# Fitting a nanobody to dephospho-CoA kinase

This site on dephospho-CoA kinase from Lactobacillales mixes oily side chains with charged and polar ones across several helices and loops. A binder has to cover the nonpolar patches while leaving buried polar groups with partners. The structures and binding effects described here come from computation, not experiment.

Target sequence: MFIIGLTGCISTGKSTVARYLKQLEIPVIDMDLIAREVVEPGTLGLQKLVSEFGEEILMDEGTLNRAALGELIFDNEVARQALNNILHPLIFQTAEAKRENYRKQGKPLIVMDIPLLYETSDLKGFDEVWVVYVPEEIQLQRLMKRDSLNEQEAKARIASQMSIEEKKMIADVVIDNSGSIEATQEQVRQQLKRYIH

Starting nanobody: EVQLVESGGGLVQAGGSLRLSCAASGFDVEDNLMTWYRQAPGKEREWVAAINIRGVLYYADSVKGRFTISRDNSKNTVYLQMNSLKPEDTAVYYCNVRFHAIGFPNRPYWGQGTQVTVSS

Modelled complex:
């Protein structure tokens, strides 16, 4: 089974590529979705988070209050490490189980959609890494519009990740998402020809 | 309380070697993406090498095969071994950490830098 790691940075439009891959009926393992699933009510993940951070991180209905958790870990590297130590094993174990299930189904190709791929992953698990790219100036403008941020706020958000230019430098495949959706989809189709006849 | 202190820079002849150190405090280097950057006079800061939480190593093309990033978790220190140095490697070298939590980005932290000068 061929395994593509799909990544990018905030506001580079990774979701545009992921959505198109799903339209082509290629299995996509969405790491953001898994991250939400492992902390749903009744999960071991949420139980561990409450044990670590207290019941203040819960909404009245028992779901995770992401804003409250965000405030607890803001400017607190010890708390941030504790959060990652709880969530990373659960997320990666769940992703591995999903990957193995597709292998048992005989799927020839899967995509693992991983926002922090280079920051957190063992690259031996991928045959190729694809980066969804826009120039940093376009990334900045798109983030400012999307989240109604001023330039300083948007730059701070972008700087919290490994930069898109750094990721482009080390990617196996770069999908340029600075043009139309159609131009992005054409690049995806051209790359997929190597695996689909 | 997050601090990064670079050391090991200096003057070296072309073809020589240096080993840079980045001593970290206030966090564990093994749990975070650690990165080396450099900045030559009048140029933008340039990415050099990184080591992630899984021990995966990344290098810029300009240094690949000549530089090696590593870490010693017991000393909470990241290293950059620089071999076959060229005059174009002359720069101030900076250590950087970016703290990542799923859905909760934070700002990067930088050391003060250490000067590397490669004479022809």
């Amino acid at each position: 089974m061929f395994i593509i790691g799909l990544t990018g940075c905030i506001s580079t439009g990774k979701s545009t590529v992921a959505r198109y891959l799903k339209q082509l009926e290629i299995p996509v393992i969405d790491m953001d979705l898994i991250a939400r699933e492992v902390v749903e009510p009744g999960t071991l993940g949420l139980q561990k988070l409450v044990s670590e951070f207290g019941e203040e991180i819960l909404m009245d209905e028992g779901t995770l209050n992401r804003a409250a958790l965000g405030e607890l870990i803001f400017d607190n590297e010890v708390a941030r490490q504790a959060l990652n130590n709880i969530l990373h094993p659960l997320i990666f174990q769940t992703a591995e189980a999903k990957r193995e299930n597709y292998r048992k189904q005989g799927k020839p190709l899967i995509v693992m959609d991983i926002p922090l791929l280079y920051e957190t992953s063992d690259l031996k698990g991928f045959d190729e890494v694809w980066v969804v790219y826009v120039p940093e100036e376009i990334q900045l403008q798109r983030l400012m519009k999307r989240d109604s941020l001023n330039e300083q706020e948007a730059k701070a958000r972008i700087a919290s990740q490994m930069s898109i230019e750094e990721k482009k430098m080390i990617a196996d495949v770069v999908i340029d998402n600075s043009g139309s959706i159609e131009a992005t989809q054409e690049q995806v189709r051209q790359q997929l020809k190597r695996y689909i006849h | 309380e997050v601090q990064l202190v670079e050391s090991g820079g200096g003057l070296v002849q072309a073809g020589g070697s240096l080993r840079l150190s980045c001593a970290a405090s206030g966090f564990d280097v093994e749990d975070n993406l650690m990165t080396w950057y450099r900045q030559a006079p009048g140029k933008e800061r340039e990415w050099v090498a990184a080591i992630n939480i899984r021990g995966v190593l990344y290098y810029a093309d300009s240094v690949k095969g000549r530089f090696t990033i590593s870490r010693d978790n017991s000393k909470n220190t990241v290293y950059l071994q620089m071999n076959s140095l060229k005059p174009e490697d002359t720069a101030v070298y900076y250590c950087n950490v970016r703290f990542h939590a799923i859905g909760f980005p934070n700002r990067p932290y930088w050391g003060q830098g250490t000067q590397v000068t490669v004479s022809s």

Numbering runs sequentially along each chain, not by an antibody scheme. Each round makes substitutions in the nanobody and is compared with the working design, the best so far.

## Contacts across the three CDR loops

Problem 1. Binder Asn32 grazes target Gln81, while binder Phe104 lies against target Arg66, Leu69, Gly70, Ile73 and Leu83. What do N32R and F104L do together?

Solution. Predicted affinity is lower, and the variant has no reliable pose. Leucine may fill the largely nonpolar patch less well, or arginine may be hard to accommodate; this round cannot separate the two.

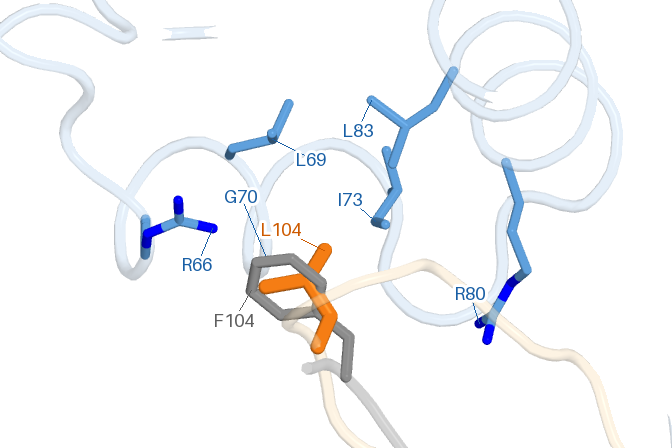
F104L near target Leu69, Ile73 and Leu83, with the old side chain gray, the new one orange and target residues blue. Each close-up shows one of several predicted models, with close polar atoms joined by dashes; the description keeps to bonds found in a majority of the models.

Problem 2. Val56 in CDR2 rests on target Leu123. How does V56G fare?

Solution. It is expected to hurt badly, and the binding mode becomes uncertain. Glycine removes a nonpolar contact and probably loosens the loop too.

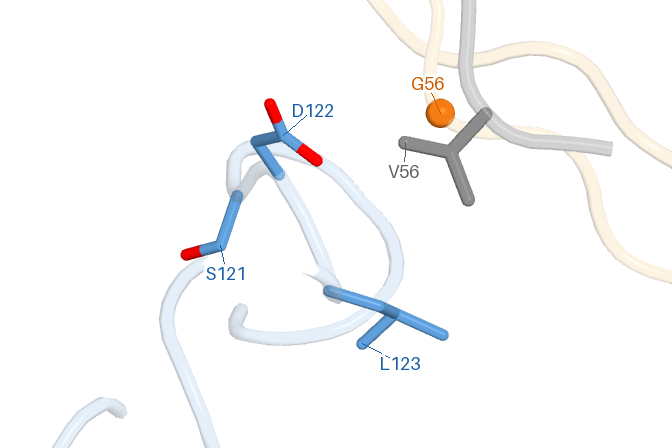
V56G beside target Ser121, Asp122 and Leu123.

Problem 3. Ile53, also in CDR2, leans on target Thr120. What follows from I53T?

Solution. Predicted affinity is much lower, with no dependable pose. Threonine keeps the branching but is smaller and polar, which suggests that nonpolar bulk matters here.

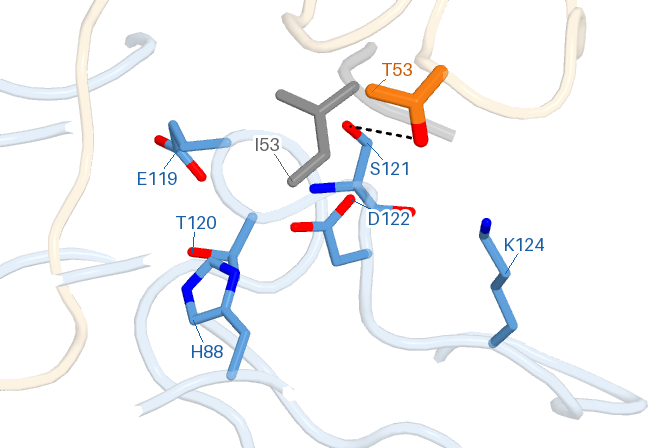
I53T near target Glu119, Thr120 and Ser121.

Problem 4. Leu33 in CDR1 meets target Glu119 and Met162. What is the effect of L33W?

Solution. The substitution is expected to reduce affinity sharply, and the complex is no longer modelled with confidence. The indole ring is probably too large for the space leucine occupies.

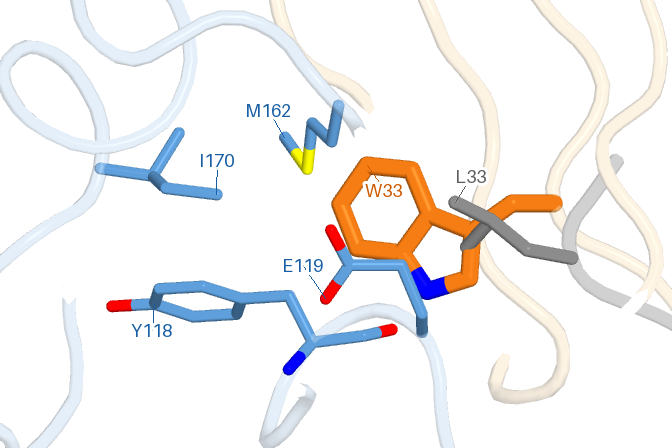
L33W with target Tyr118, Glu119 and Met162.

Problem 5. Binder Asn32 has only its slight contact with target Gln81. What does N32L do alone?

Solution. Predicted affinity falls steeply, and no convincing pose emerges. So slight a contact does not explain this. Since arginine here also belongs to a losing variant, asparagine's small amide may help shape CDR1.

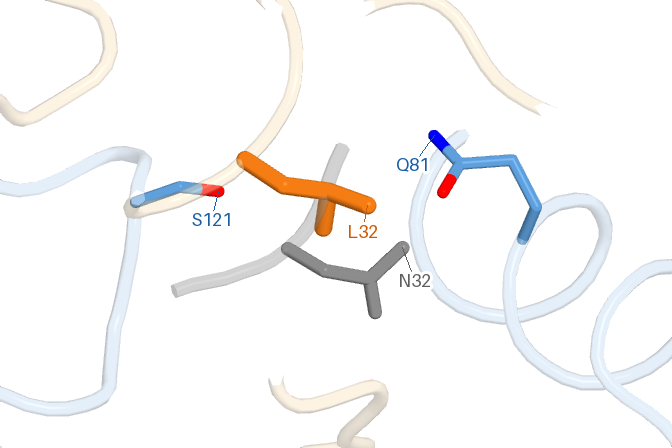
N32L near target Gln81 and Ser121.

Problem 6. His100 in CDR3 touches target Leu116 and Glu119, and its backbone hydrogen-bonds to target Asn84. How does H100K compare?

Solution. It is expected to hurt greatly, leaving the pose unresolved. Although lysine could in principle pair with the glutamate, histidine's compact, flat ring seems to matter more than a positive charge.

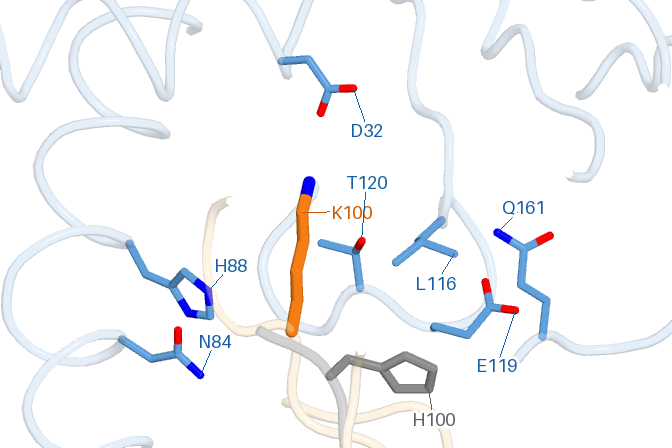
H100K among target Asn84, Leu116 and Glu119.

Problem 7. Binder Leu33 contacts target Glu119 and Met162. Binder Asn52 also touches Glu119 and hydrogen-bonds to the backbone of target Tyr118 and Ser121. What happens with L33F and N52H?

Solution. Predicted affinity is far lower, without a trustworthy pose. Phenylalanine may crowd position 33, as tryptophan seems to, and histidine may disrupt the hydrogen bonds. Either could be responsible.

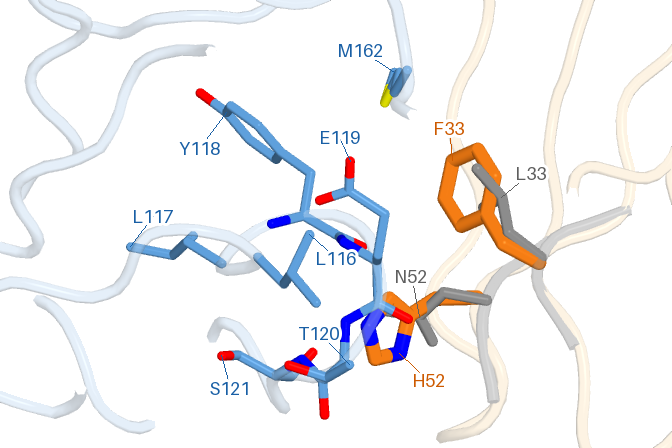
N52H and L33F laid onto the earlier design's pose, near target Tyr118, Glu119, Ser121 and Met162.

Problem 8. Binder Ile53 still sits against target Thr120. What about I53S?

Solution. A large drop in affinity is predicted, and the pose is again uncertain. Serine and threonine tell the same story: a small hydroxyl side chain appears unable to replace isoleucine's packing.

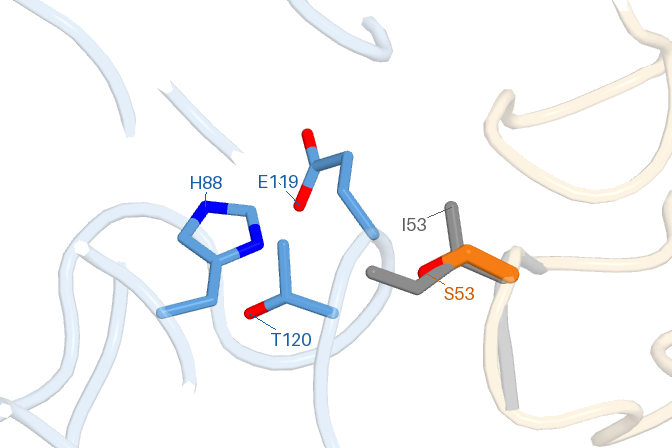
I53S laid onto the earlier design's pose, near target His88, Glu119 and Thr120.

## CDR1 and CDR3 along the target helices

Problem 9. Binder Asp31 touches target Gln81, and binder Arg107 has no consistent target contact. What do D31N and R107P bring?

Solution. The pair is expected to enhance affinity, and both substitutions enter the working design. Asn31 keeps the Gln81 contact, and Pro107 likewise has no steady partner. Binder His100 trades target Glu119 for Thr120, and binder Phe99 leaves target Glu77. Removing a negative charge near Glu77 could help, as could stiffening CDR3, but neither is tested alone.

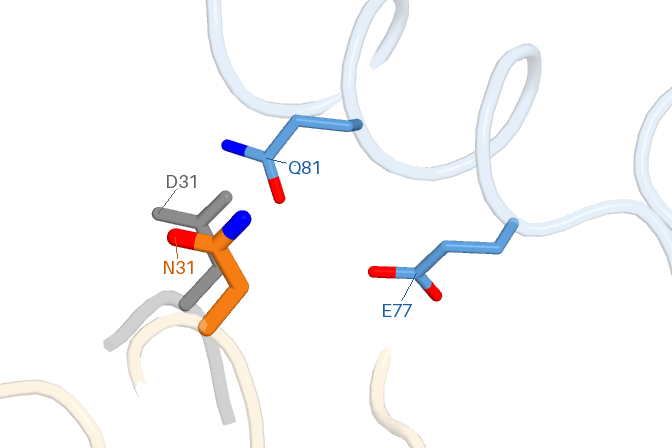
D31N beside target Glu77 and Gln81.

Problem 10. In CDR3, Phe99 now lies on target Arg80, and Phe104 covers the target patch of Arg66, Leu69, Gly70, Ile73 and Leu83. How do F99L and F104I fare?

Solution. Predicted affinity is lower. Leu99 touches both Glu77 and Arg80, but Ile104 retains only Gly70 and Ile73. Binder Trp47 gains target Met162, while binder His100 loses target Thr120. Reduced coverage at 104 is a plausible cause, consistent with round 1, though both rounds include a second substitution.

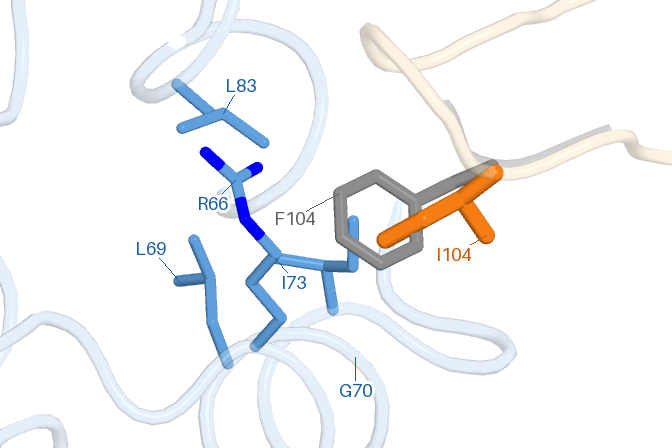
F104I facing target Arg66, Leu69, Gly70, Ile73 and Leu83.

## CDR2 and the target segment around Ser121

Problem 11. Binder Arg54 lies against target Ser121 and Asp122. What does R54A do?

Solution. It is expected to help and is carried forward. Ala54 keeps only the Asp122 contact. Arginine shows no salt bridge to that aspartate, so its long, charged side chain may cost more to confine than it returns.

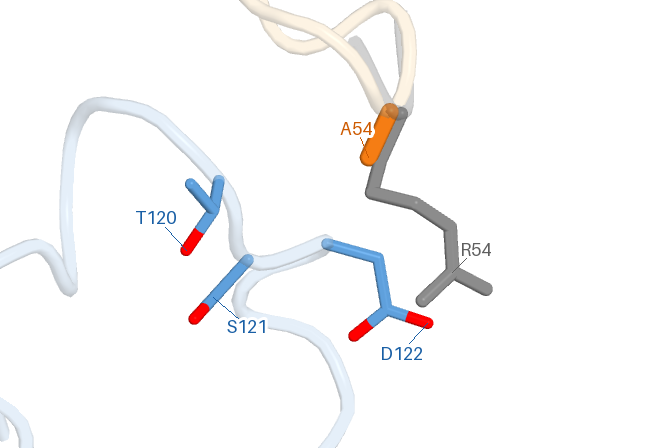
R54A near target Thr120, Ser121 and Asp122.

Problem 12. Binder Asn52 touches target Glu119 and hydrogen-bonds to the backbone of target Tyr118 and Ser121. Binder Tyr58 also bonds to the Tyr118 backbone and nestles against target Tyr118, Leu123 and Ile170. What is the effect of N52D with Y58K?

Solution. Together they are expected to reduce affinity severely, and no reliable pose remains. Aspartate lacks the amide's hydrogen-bond donor and puts a negative charge near Glu119, while lysine replaces a ring on a nonpolar patch. Both could contribute.

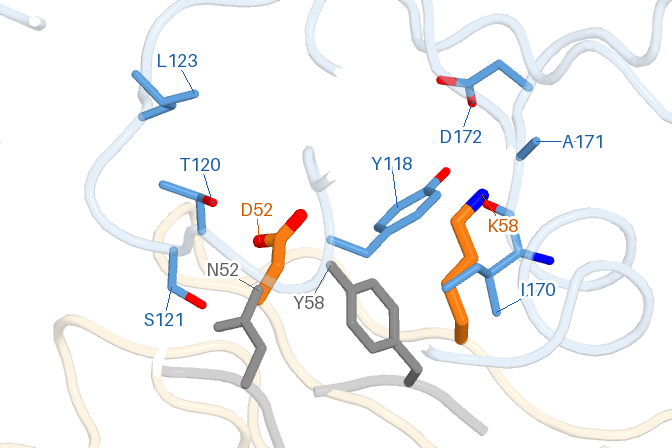
Y58K and N52D near target Tyr118, Ser121, Leu123 and Ile170.

Problem 13. Binder Tyr58 has those same contacts, and Tyr109 in CDR3 hydrogen-bonds to target Asp75. What follows from Y58G and Y109Q?

Solution. Predicted affinity is much lower. Gly58 only brushes target Tyr118 and Met169, and Gln109 only brushes target Phe74 and Asp75. Other contacts shift: binder Trp47, for example, loses target Ile170 but gains a hydrogen bond to target Glu166. Such gains apparently cannot offset losing both tyrosines, whose separate shares are unknown.

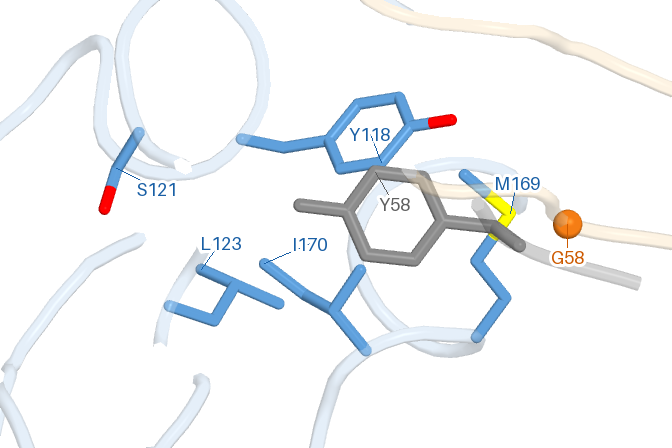
Y58G near target Tyr118, Leu123, Met169 and Ile170.

## Loop positions near target Arg66 and Glu77

Problem 14. Gly103 in CDR3 makes glancing contact with target Arg66. How does G103P compare?

Solution. It is expected to hurt. Proline makes the same glancing contact, but binder His100 loses target Thr120. The loop may need a backbone shape that glycine allows and proline restricts.

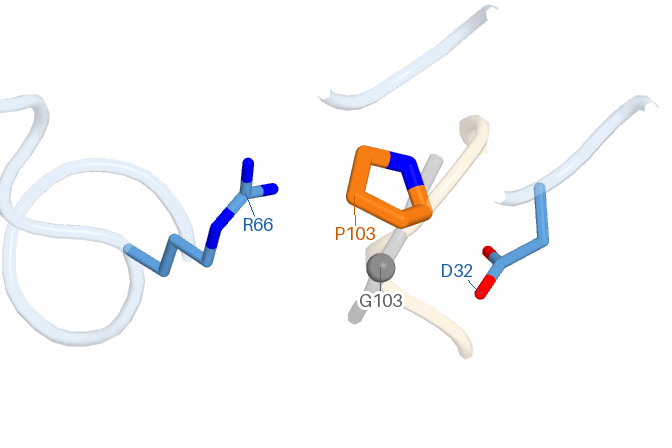
G103P near target Asp32 and Arg66.

Problem 15. Phe27 in CDR1 rests on target Glu77. What does F27W do?

Solution. Predicted affinity is higher, and the substitution is kept. Trp27 stays on Glu77, while binder Ile102 gains packing against target Asn84 and a backbone hydrogen bond to it. The broader ring may settle the neighboring loops, though its own contact does not explain the gain.

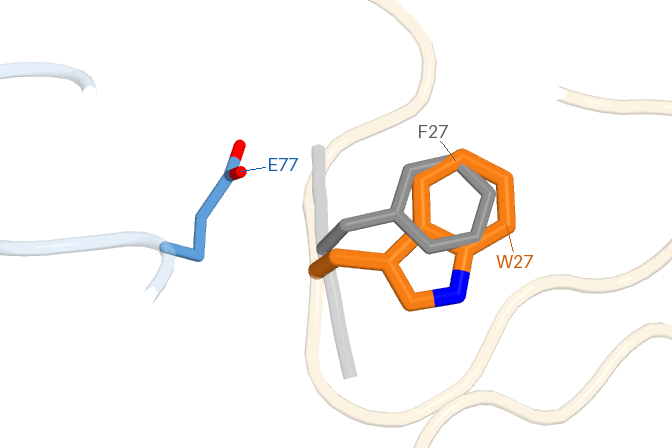
F27W beside target Glu77.

## What the target wants from a binder

The best design carries F27W, D31N, R54A and R107P. Its interface is modelled with confidence, and its predicted affinity is much higher than that of the start.

Final nanobody: EVQLVESGGGLVQAGGSLRLSCAASGWDVENNLMTWYRQAPGKEREWVAAINIAGVLYYADSVKGRFTISRDNSKNTVYLQMNSLKPEDTAVYYCNVRFHAIGFPNPPYWGQGTQVTVSS

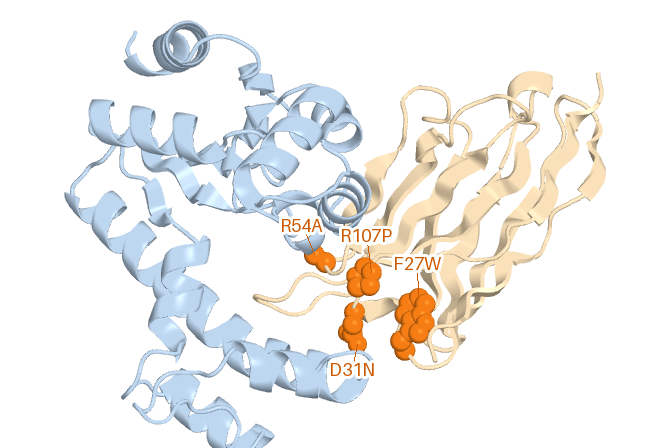
The final complex, with the target pale blue, the binder pale orange and side chains that differ from the start as orange spheres.

The predictions favor nonpolar side chains of matched size: binder Leu33 against target Met162, Ile53 against Thr120 and Val56 against Leu123. They also favor keeping His100 and Gly103 in CDR3, and Asn32, which hydrogen-bonds to target Glu77 in the final model. Paired substitutions point, less firmly, to binder Phe104 for the target's Leu69, Ile73 and Leu83 patch, and to binder Asn52 and Tyr58 for the target backbone around Tyr118.

Binder Tyr37 and Trp47 on target Glu166, and binder Arg98 on the backbone of target Ala159 and Gln161, also carry the modelled interface but are untested.

Elsewhere on the binder, the predictions favor a large aromatic at 27, a small neutral residue at 54, and Asn31 together with Pro107. They argue against large rings at 33, small polar residues at 53, glycine at 56, leucine at 32, lysine at 100 and proline at 103. An acidic neighbor on the target is not, by itself, a reason to give the binder a positive charge.